The starting design is a 113-residue nanobody that sits against strands and an adjoining helix of an archaeal ADP-ribose pyrophosphatase.

Target sequence: MEHQRPRITAAVLVEKDGKFLLAERNKQNYNGYWVIPGGGVQFGETLKDAAVRELKEETNIDADIIKQICYKEIINVPGNYHSIVFYYLAKPKNNNIKAKGDVSQAKFFSIEEIKKLKIAESVELVLKEAGFWK

Starting binder: QVQLQESGGGLVQAGGSLRLSCAASGNIFRINDMGWYRQAPGKEREFVAAILDEGILQYADSVKGRFTISRDNAKNTVYLQMNSLKPEDTAVYYCASLTGNYWGQGTQVTVSS

Structure prediction before any mutation:
Amino acid sequence: MEHQRPRITAAVLVEKDGKFLLAERNKQNYNGYWVIPGGGVQFGETLKDAAVRELKEETNIDADIIKQICYKEIINVPGNYHSIVFYYLAKPKNNNIKAKGDVSQAKFFSIEEIKKLKIAESVELVLKEAGFWK
Amino acid sequence: QVQLQESGGGLVQAGGSLRLSCAASGNIFRINDMGWYRQAPGKEREFVAAILDEGILQYADSVKGRFTISRDNAKNTVYLQMNSLKPEDTAVYYCASLTGNYWGQGTQVTVSS
Repeated sequence: MEHQRPRITAAVLVEKDGKFLLAERNKQNYNGYWVIPGGGVQFGETLKDAAVRELKEETNIDADIIKQICYKEIINVPGNYHSIVFYYLAKPKNNNIKAKGDVSQAKFFSIEEIKKLKIAESVELVLKEAGFWK
Repeated sequence: QVQLQESGGGLVQAGGSLRLSCAASGNIFRINDMGWYRQAPGKEREFVAAILDEGILQYADSVKGRFTISRDNAKNTVYLQMNSLKPEDTAVYYCASLTGNYWGQGTQVTVSS
């Protein structure tokens, strides 16, 4: 058997005026959850560059990284899954949202609106860690 | 620290059903991605099912279509619904955190013919 490597993912929570940019996964290939935009880190790419690149590819938003919020390791070798996810906080540089690729919609939401969405659990966890969940 | 406590095991006849529960407490990032494993006497521990972020579900081939993993986030509890049980399903079932090396104490499931 060939040895597998962990998948490294970088995601970015974009905040403006108390609202947060989320992306809805398409239902055909995913479960239709709203998530923090992000994706795989490419060979030779920094974590921050990957986060910003994936954000642009998925939502057409450019952003300035403020800080790293947290990271998480998920390990299930028998289930053929090993992932490390880094989460960043950022401010947007534009407001021209355009959902692309695996994303069916993208929008800024208030915390109260987020609580009513079908969100990935990581959305709530990252918002709590960043101090925004009330 | 993460604490995991399984319950719901027992003796059941082949073809029957059981629902296992795993109550989790501790670091919220370490209890978000959870799995079930089992170990029969004299055998290595094997993967059964996992529930990940975004509702992603994973199952071992041996249990697909018969077992369902789910969770209740309000209760920090993960469930394994086991239907159409077979004697081959007899094992100690362990709840585990996939974001660390945290395991419950195990709950015995015995399926009689």

Numbering is sequential along each chain, not by an antibody scheme. The binder's CDR1 loop rests on the helix around target L125, CDR2 reaches target R25 and S122, and CDR3 pairs its backbone with target I75. Binder framework residues meet target N76 and E121. All structures and binding effects here are computed predictions, not measurements.

## Mutant 1: I28V/L52Y/E54V

Binder I28 leans on target L125, L52 rests on target Y81, and E54 forms a salt bridge with target R25. For this binder, I28V/L52Y/E54V is predicted to help binding, and it becomes the best design so far.

Binder Y52 keeps target Y81 and adds contact with target I74 and a hydrogen bond to target N76. Binder V28 still meets target L125, while V54 lies against target Y33 and A120 without the salt bridge. Tyrosine's ring and hydroxyl may outweigh that loss, though no change is isolated.

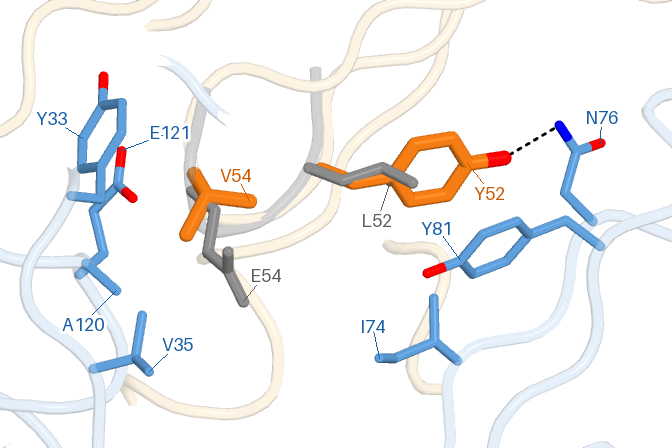
E54V and L52Y, old side chains gray and new ones orange, with target Y33, I74, N76, Y81 and A120 in blue. These views use one predicted model apiece and draw its polar contacts as dashes; some don't hold up in repeat predictions, and the text doesn't count them.

## Mutant 2: V28M/Y52G

Binder V28 touches target L125, and Y52 spans target I74, N76 and Y81. The predicted effect of V28M/Y52G is to weaken binding greatly.

No reliable pose emerges. Glycine removes both ring and hydroxyl and may loosen CDR2, although the longer methionine could contribute.

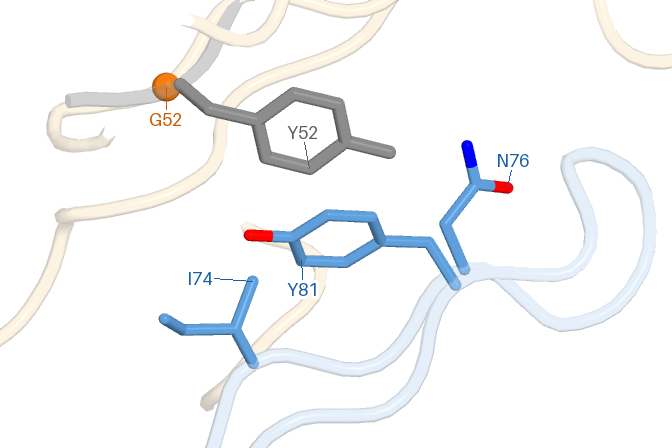
Y52G laid onto the earlier pose, beside target I74, N76 and Y81.

## Mutant 3: Y52R/V54M

The ring of binder Y52 lies against target I74 and Y81, and V54 against target Y33 and A120. Following Y52R/V54M, predicted binding is sharply reduced.

The binder cannot be placed with confidence. A flexible, charged arginine is probably a poor substitute for a ring on this largely nonpolar patch, and methionine's share is unknown.

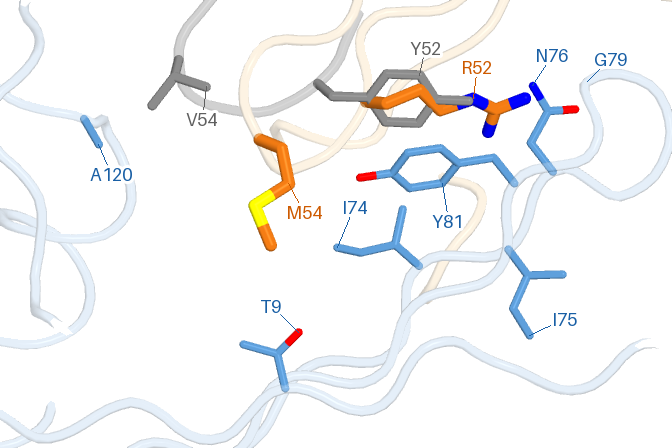
Y52R and V54M laid onto the earlier pose, near target I74, N76, Y81 and A120.

## Mutant 4: V28Y/Y52L

Binder V28 sits on target L125, while Y52 hydrogen-bonds to target N76. Compared with the best design so far, the binder carrying V28Y/Y52L shows a large loss of predicted affinity.

Its pose is uncertain. Leucine cannot make that hydrogen bond, but the starting design docks with L52, so the bulk of Y28 or the absence of E54 from this binder may also matter.

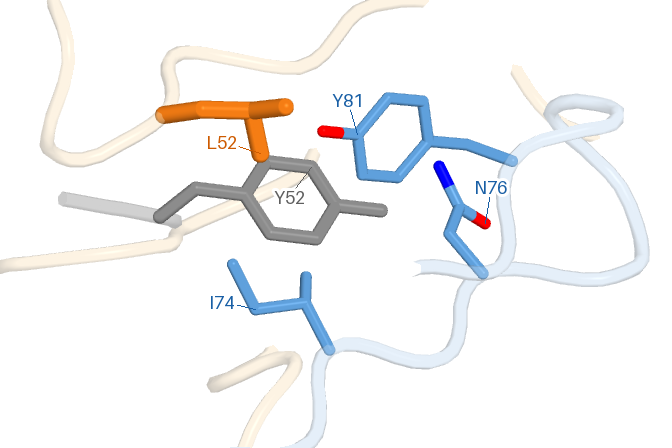
Y52L with target I74, N76 and Y81.

## Mutant 5: N32L/V54E

Binder N32 hydrogen-bonds to target K72 and touches target E121, while V54 contacts target Y33 and A120. Applied to the best design so far, N32L/V54E favors binding in the prediction, and both changes carry forward.

Binder L32 lies against target E121 and L125. The restored E54 regains its salt bridge with target R25 and makes backbone hydrogen bonds with target N31 and E121. Charge pairing and added nonpolar contact may both help.

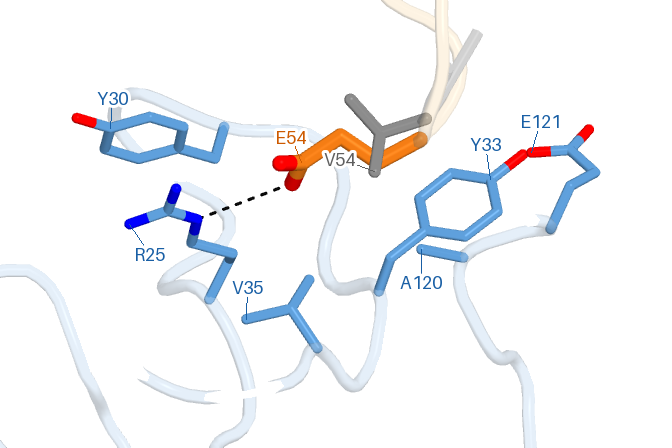
V54E among target R25, Y33, V35, A120 and E121.

## Mutant 6: A50V/E54D/L98F

Binder A50 grazes target N76, E54 pairs with target R25, and L98 contacts target N76 while bonding to the backbone of target I75. For this binder, A50V/E54D/L98F is expected to hinder binding severely.

There is no dependable pose. Aspartate may be too short for the salt bridge, and two larger side chains may crowd target N76.

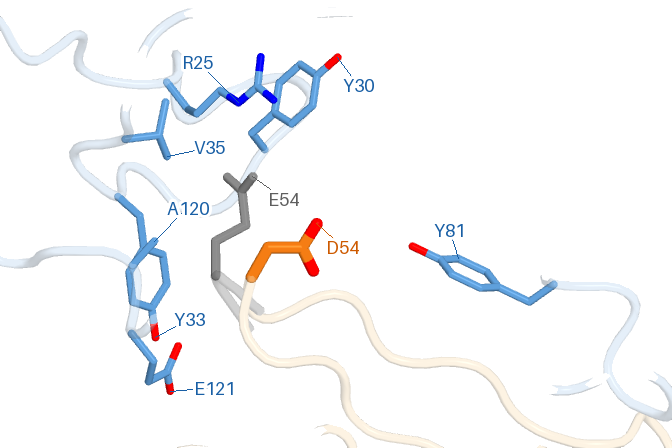
E54D laid onto the earlier pose, near target R25, Y33, V35 and A120.

## Mutant 7: F29L/I56V/L98N

Binder F29 nestles among target C70, K72, L125 and V126, I56 brushes target N31, and L98 lies along target I75 and N76. What F29L/I56V/L98N does to modelled binding is weaken it greatly.

The binder docks differently: its L29 makes a backbone hydrogen bond with target I119, and its V56 and N98 have no lasting contacts. Losing nonpolar bulk in both CDR1 and CDR3 may undermine the earlier pose.

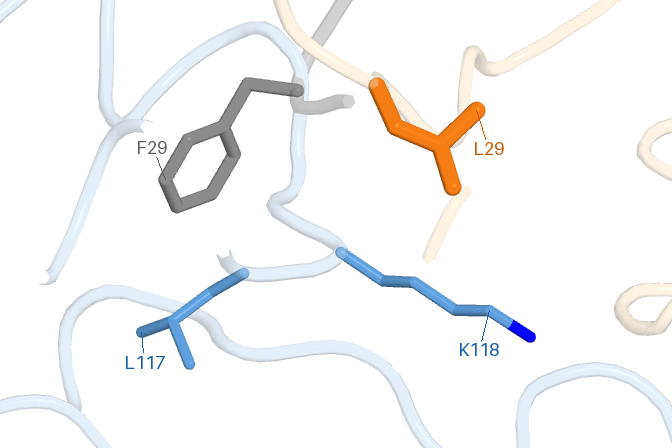
F29L near target L117 and K118, with the old binder laid onto the new pose.

## Mutant 8: D53G/E54Y/L98Y

Binder D53 hydrogen-bonds to the backbone of target E121 and S122, E54 pairs with target R25, and L98 touches target N76. Following D53G/E54Y/L98Y, computed binding is much reduced.

No trustworthy placement is found. Aspartate suits the exposed backbone amides at the start of a helix, so removing it along with the neighboring salt bridge plausibly unmoors CDR2. The CDR3 tyrosine may add to the cost.

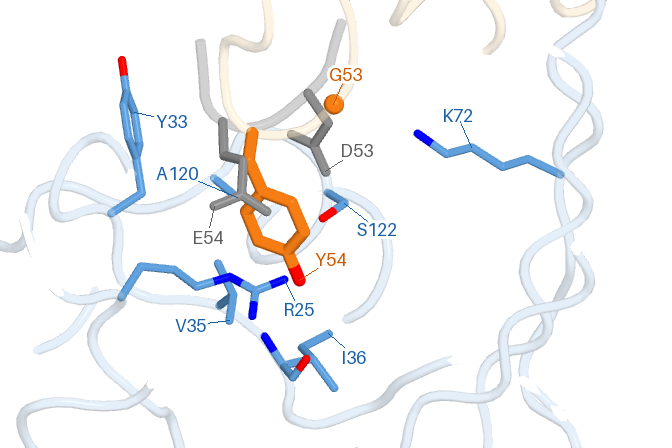
D53G and E54Y laid onto the earlier pose, near target R25, Y33, K72 and S122.

## Mutant 9: F29Y/L32F/Y52W

Binder F29 and L32 share target L125, and Y52 covers target I74 and Y81. Against the best design so far, the binder carrying F29Y/L32F/Y52W shows a steep loss of predicted affinity.

The pose is unresolved. All three side chains grow, so crowding is plausible, but no single change can be blamed.

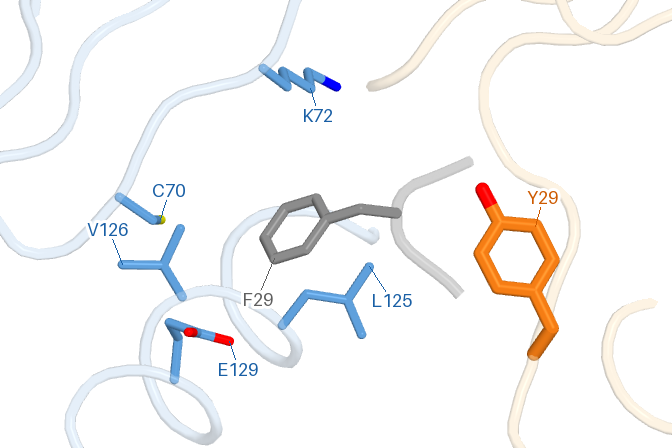
F29Y laid onto the earlier pose, among target C70, K72, L125, V126 and E129.

## Mutant 10: F29Y/L32T

Binder F29 contacts target C70, K72, L125 and V126, while L32 meets target E121 and L125. Applied to the best design so far, F29Y/L32T is predicted to favor binding, and both changes are kept.

Binder Y29 lies along target E124, L125, K128 and E129, hydrogen-bonding to the last. Binder R30 gains a salt bridge with that same glutamate, T32 hydrogen-bonds to target K72, and V28 leaves target L125. The hydroxyls seem to suit this charged surface. Since Y29 is accommodated here, its companion changes probably explain mutant 9.

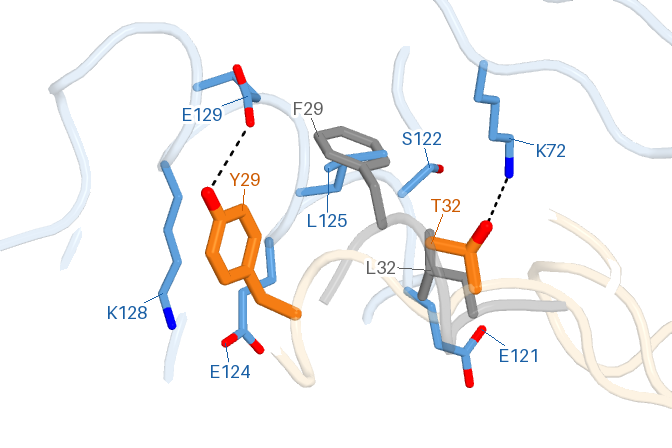
F29Y and L32T near target K72, L125, K128 and E129, with the old binder laid onto the new pose.

## Mutant 11: D33L/Y52L

Binder D33 forms a salt bridge with target K72, Y52 bonds to target N76, and both touch target I74. For this binder, D33L/Y52L strongly hinders predicted binding.

No convincing pose results. Leucines can replace neither polar interaction, which suggests that nonpolar contact alone is not enough here.

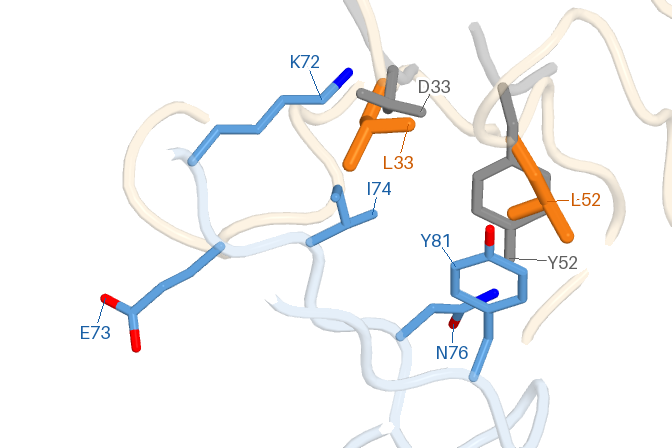
D33L and Y52L laid onto the earlier pose, beside target K72, I74, N76 and Y81.

## Mutant 12: D33E/Q58E

Binder D33 pairs with target K72, and Q58 hydrogen-bonds to target N76 and the backbone of target G79. The expected effect of D33E/Q58E is to weaken binding substantially.

The docking is too uncertain to interpret. Binder E33 keeps its charge but may overreach, while E58 lacks glutamine's hydrogen-bond donor. Either could be responsible.

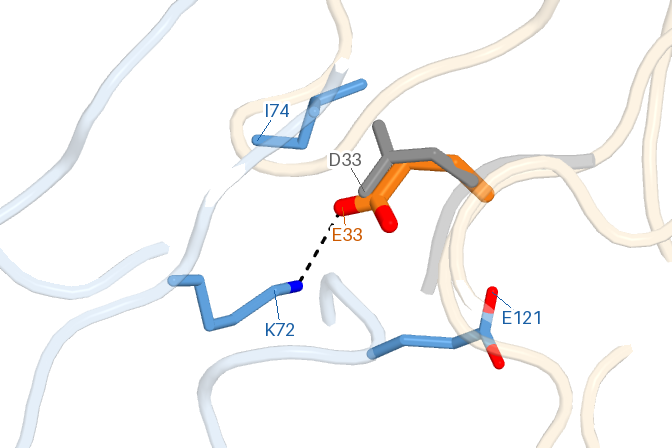
D33E with target K72, I74 and E121.

## Mutant 13: Y29F/E54D

Binder Y29 hydrogen-bonds to target E129, and E54 reaches target R25, Y33 and V35. Following Y29F/E54D, modelled binding is greatly reduced.

Binder F29 returns to target C70, K72 and L125, R30 loses its salt bridge, and D54 only skims the glutamate's former partners. The missing hydroxyl and the shorter reach probably both count, even though the charge is unchanged.

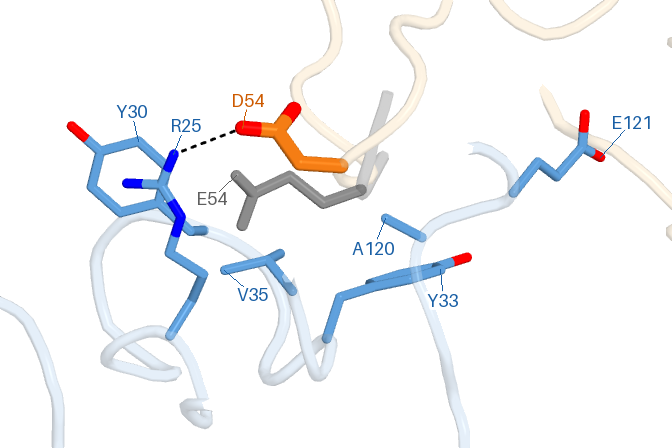
E54D with target R25, Y33, V35 and A120.

## Mutant 14: Y29F/T32Y/Y52L

Binder Y29, T32 and Y52 hydrogen-bond to target E129, K72 and N76, respectively. Relative to the best design so far, the binder carrying Y29F/T32Y/Y52L shows a large loss of computed affinity.

Binder F29 and Y32 still touch target L125, and L52 touches target Y81, but all three hydrogen bonds vanish. Binder R30 also releases target E129, and Q58 releases target G79. The remaining packing apparently cannot compensate.

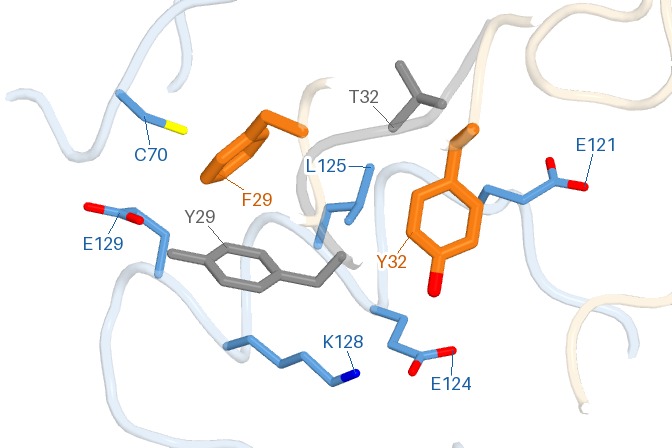
Y29F and T32Y near target C70, E121, L125 and E129, with the old binder laid onto the new pose.

## Mutant 15: D33Q/T99R

Binder D33 and T99 both contact target K72 and I74, the aspartate forming a salt bridge with the lysine. Applied to the best design so far, D33Q/T99R heavily disfavors binding in the prediction.

No pose can be trusted. Removing a negative charge and adding a positive one beside target K72 likely trades attraction for repulsion.

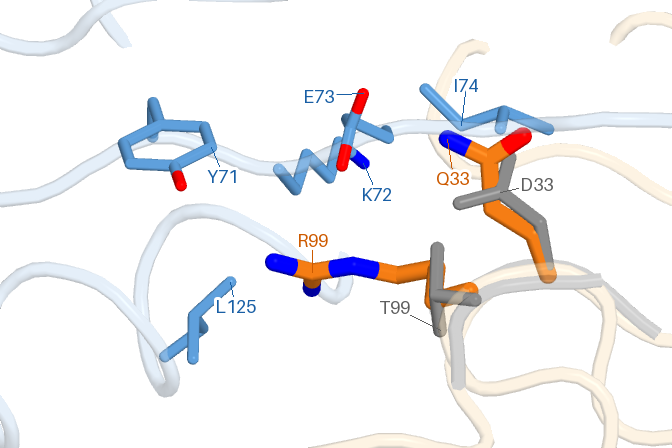
D33Q and T99R laid onto the earlier pose, along target K72, E73 and I74.

## Mutant 16: R30W/D53H

Binder R30 pairs with target E129, while D53 pairs with target K72 and hydrogen-bonds to target E121 and S122. For this binder, R30W/D53H is predicted to hinder binding greatly.

Binder W30 finds no stable partner. Binder H53 contacts target I74, V85 and S122 and hydrogen-bonds to target Y87, but E54 loses its salt bridge and Y29 its hydrogen bond. The new contacts seem a poor exchange for the lost charge pairs.

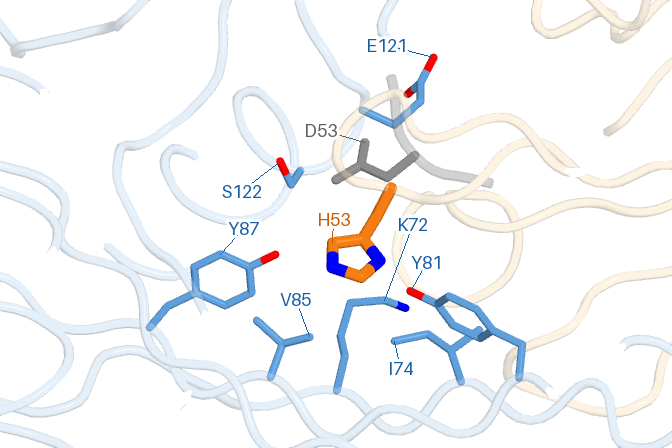
D53H among target K72, I74, V85, Y87 and S122.

## Mutant 17: Y52G/E54M

Binder Y52 engages target I74, N76 and Y81, and E54 pairs with target R25. What Y52G/E54M does to predicted binding is weaken it drastically.

The binder has no reliable placement, probably because CDR2 loses an aromatic contact and a salt bridge together.

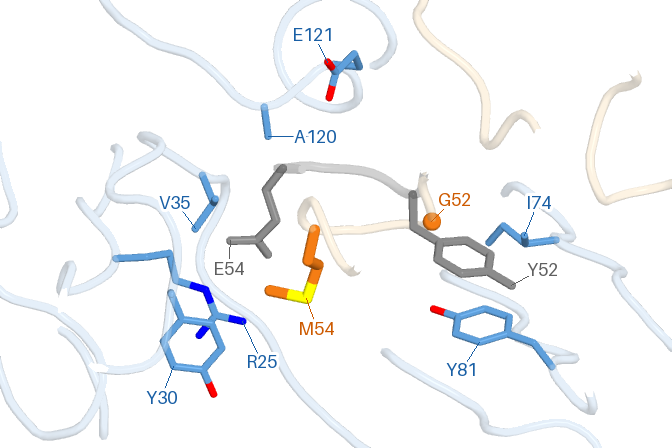
Y52G and E54M laid onto the earlier pose, near target R25, V35, I74 and Y81.

## What the target wants

The best design overall is mutant 10: QVQLQESGGGLVQAGGSLRLSCAASGNVYRITDMGWYRQAPGKEREFVAAIYDEGILQYADSVKGRFTISRDNAKNTVYLQMNSLKPEDTAVYYCASLTGNYWGQGTQVTVSS

It differs from the start by I28V/F29Y/N32T/L52Y, with binder E54 restored. Its predicted binding is far better than the starting design's, and its interface is modelled with confidence.

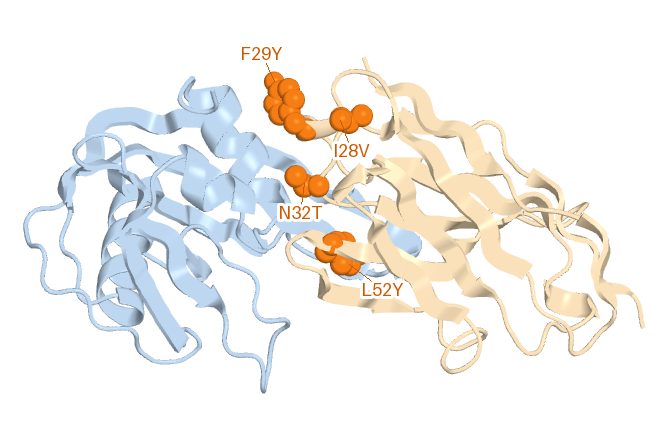
The final complex, target pale blue and binder pale orange, with side chains that differ from the start as orange spheres.

Every mutant combines changes, so preferences at single positions are inferences. In binder CDR2, the predictions favor tyrosine at 52, covering target I74 and Y81 while bonding to target N76. They favor aspartate at 53, between target K72 and the helix start, and glutamate at 54, long enough to reach target R25, although valine is tolerated there.

In binder CDR1, they favor Y29 and R30 facing target E129, and a small polar T32 with an acidic D33 facing target K72. Binder Q58, L98 and T99 are best kept along the target's K72 to G79 stretch. The binder's aromatic Y37 and F47 also line that stretch, and its R71 and N73 hold target E121, though these framework positions are untested.

The predictions disfavor combinations that replace binder Y52, shorten its E54, remove its acids at 33 or 53, put positive charge beside target K72, or enlarge several interface side chains at once. They favor side chains that lie against the target and also place a hydrogen bond or opposite charge within reach of a partner.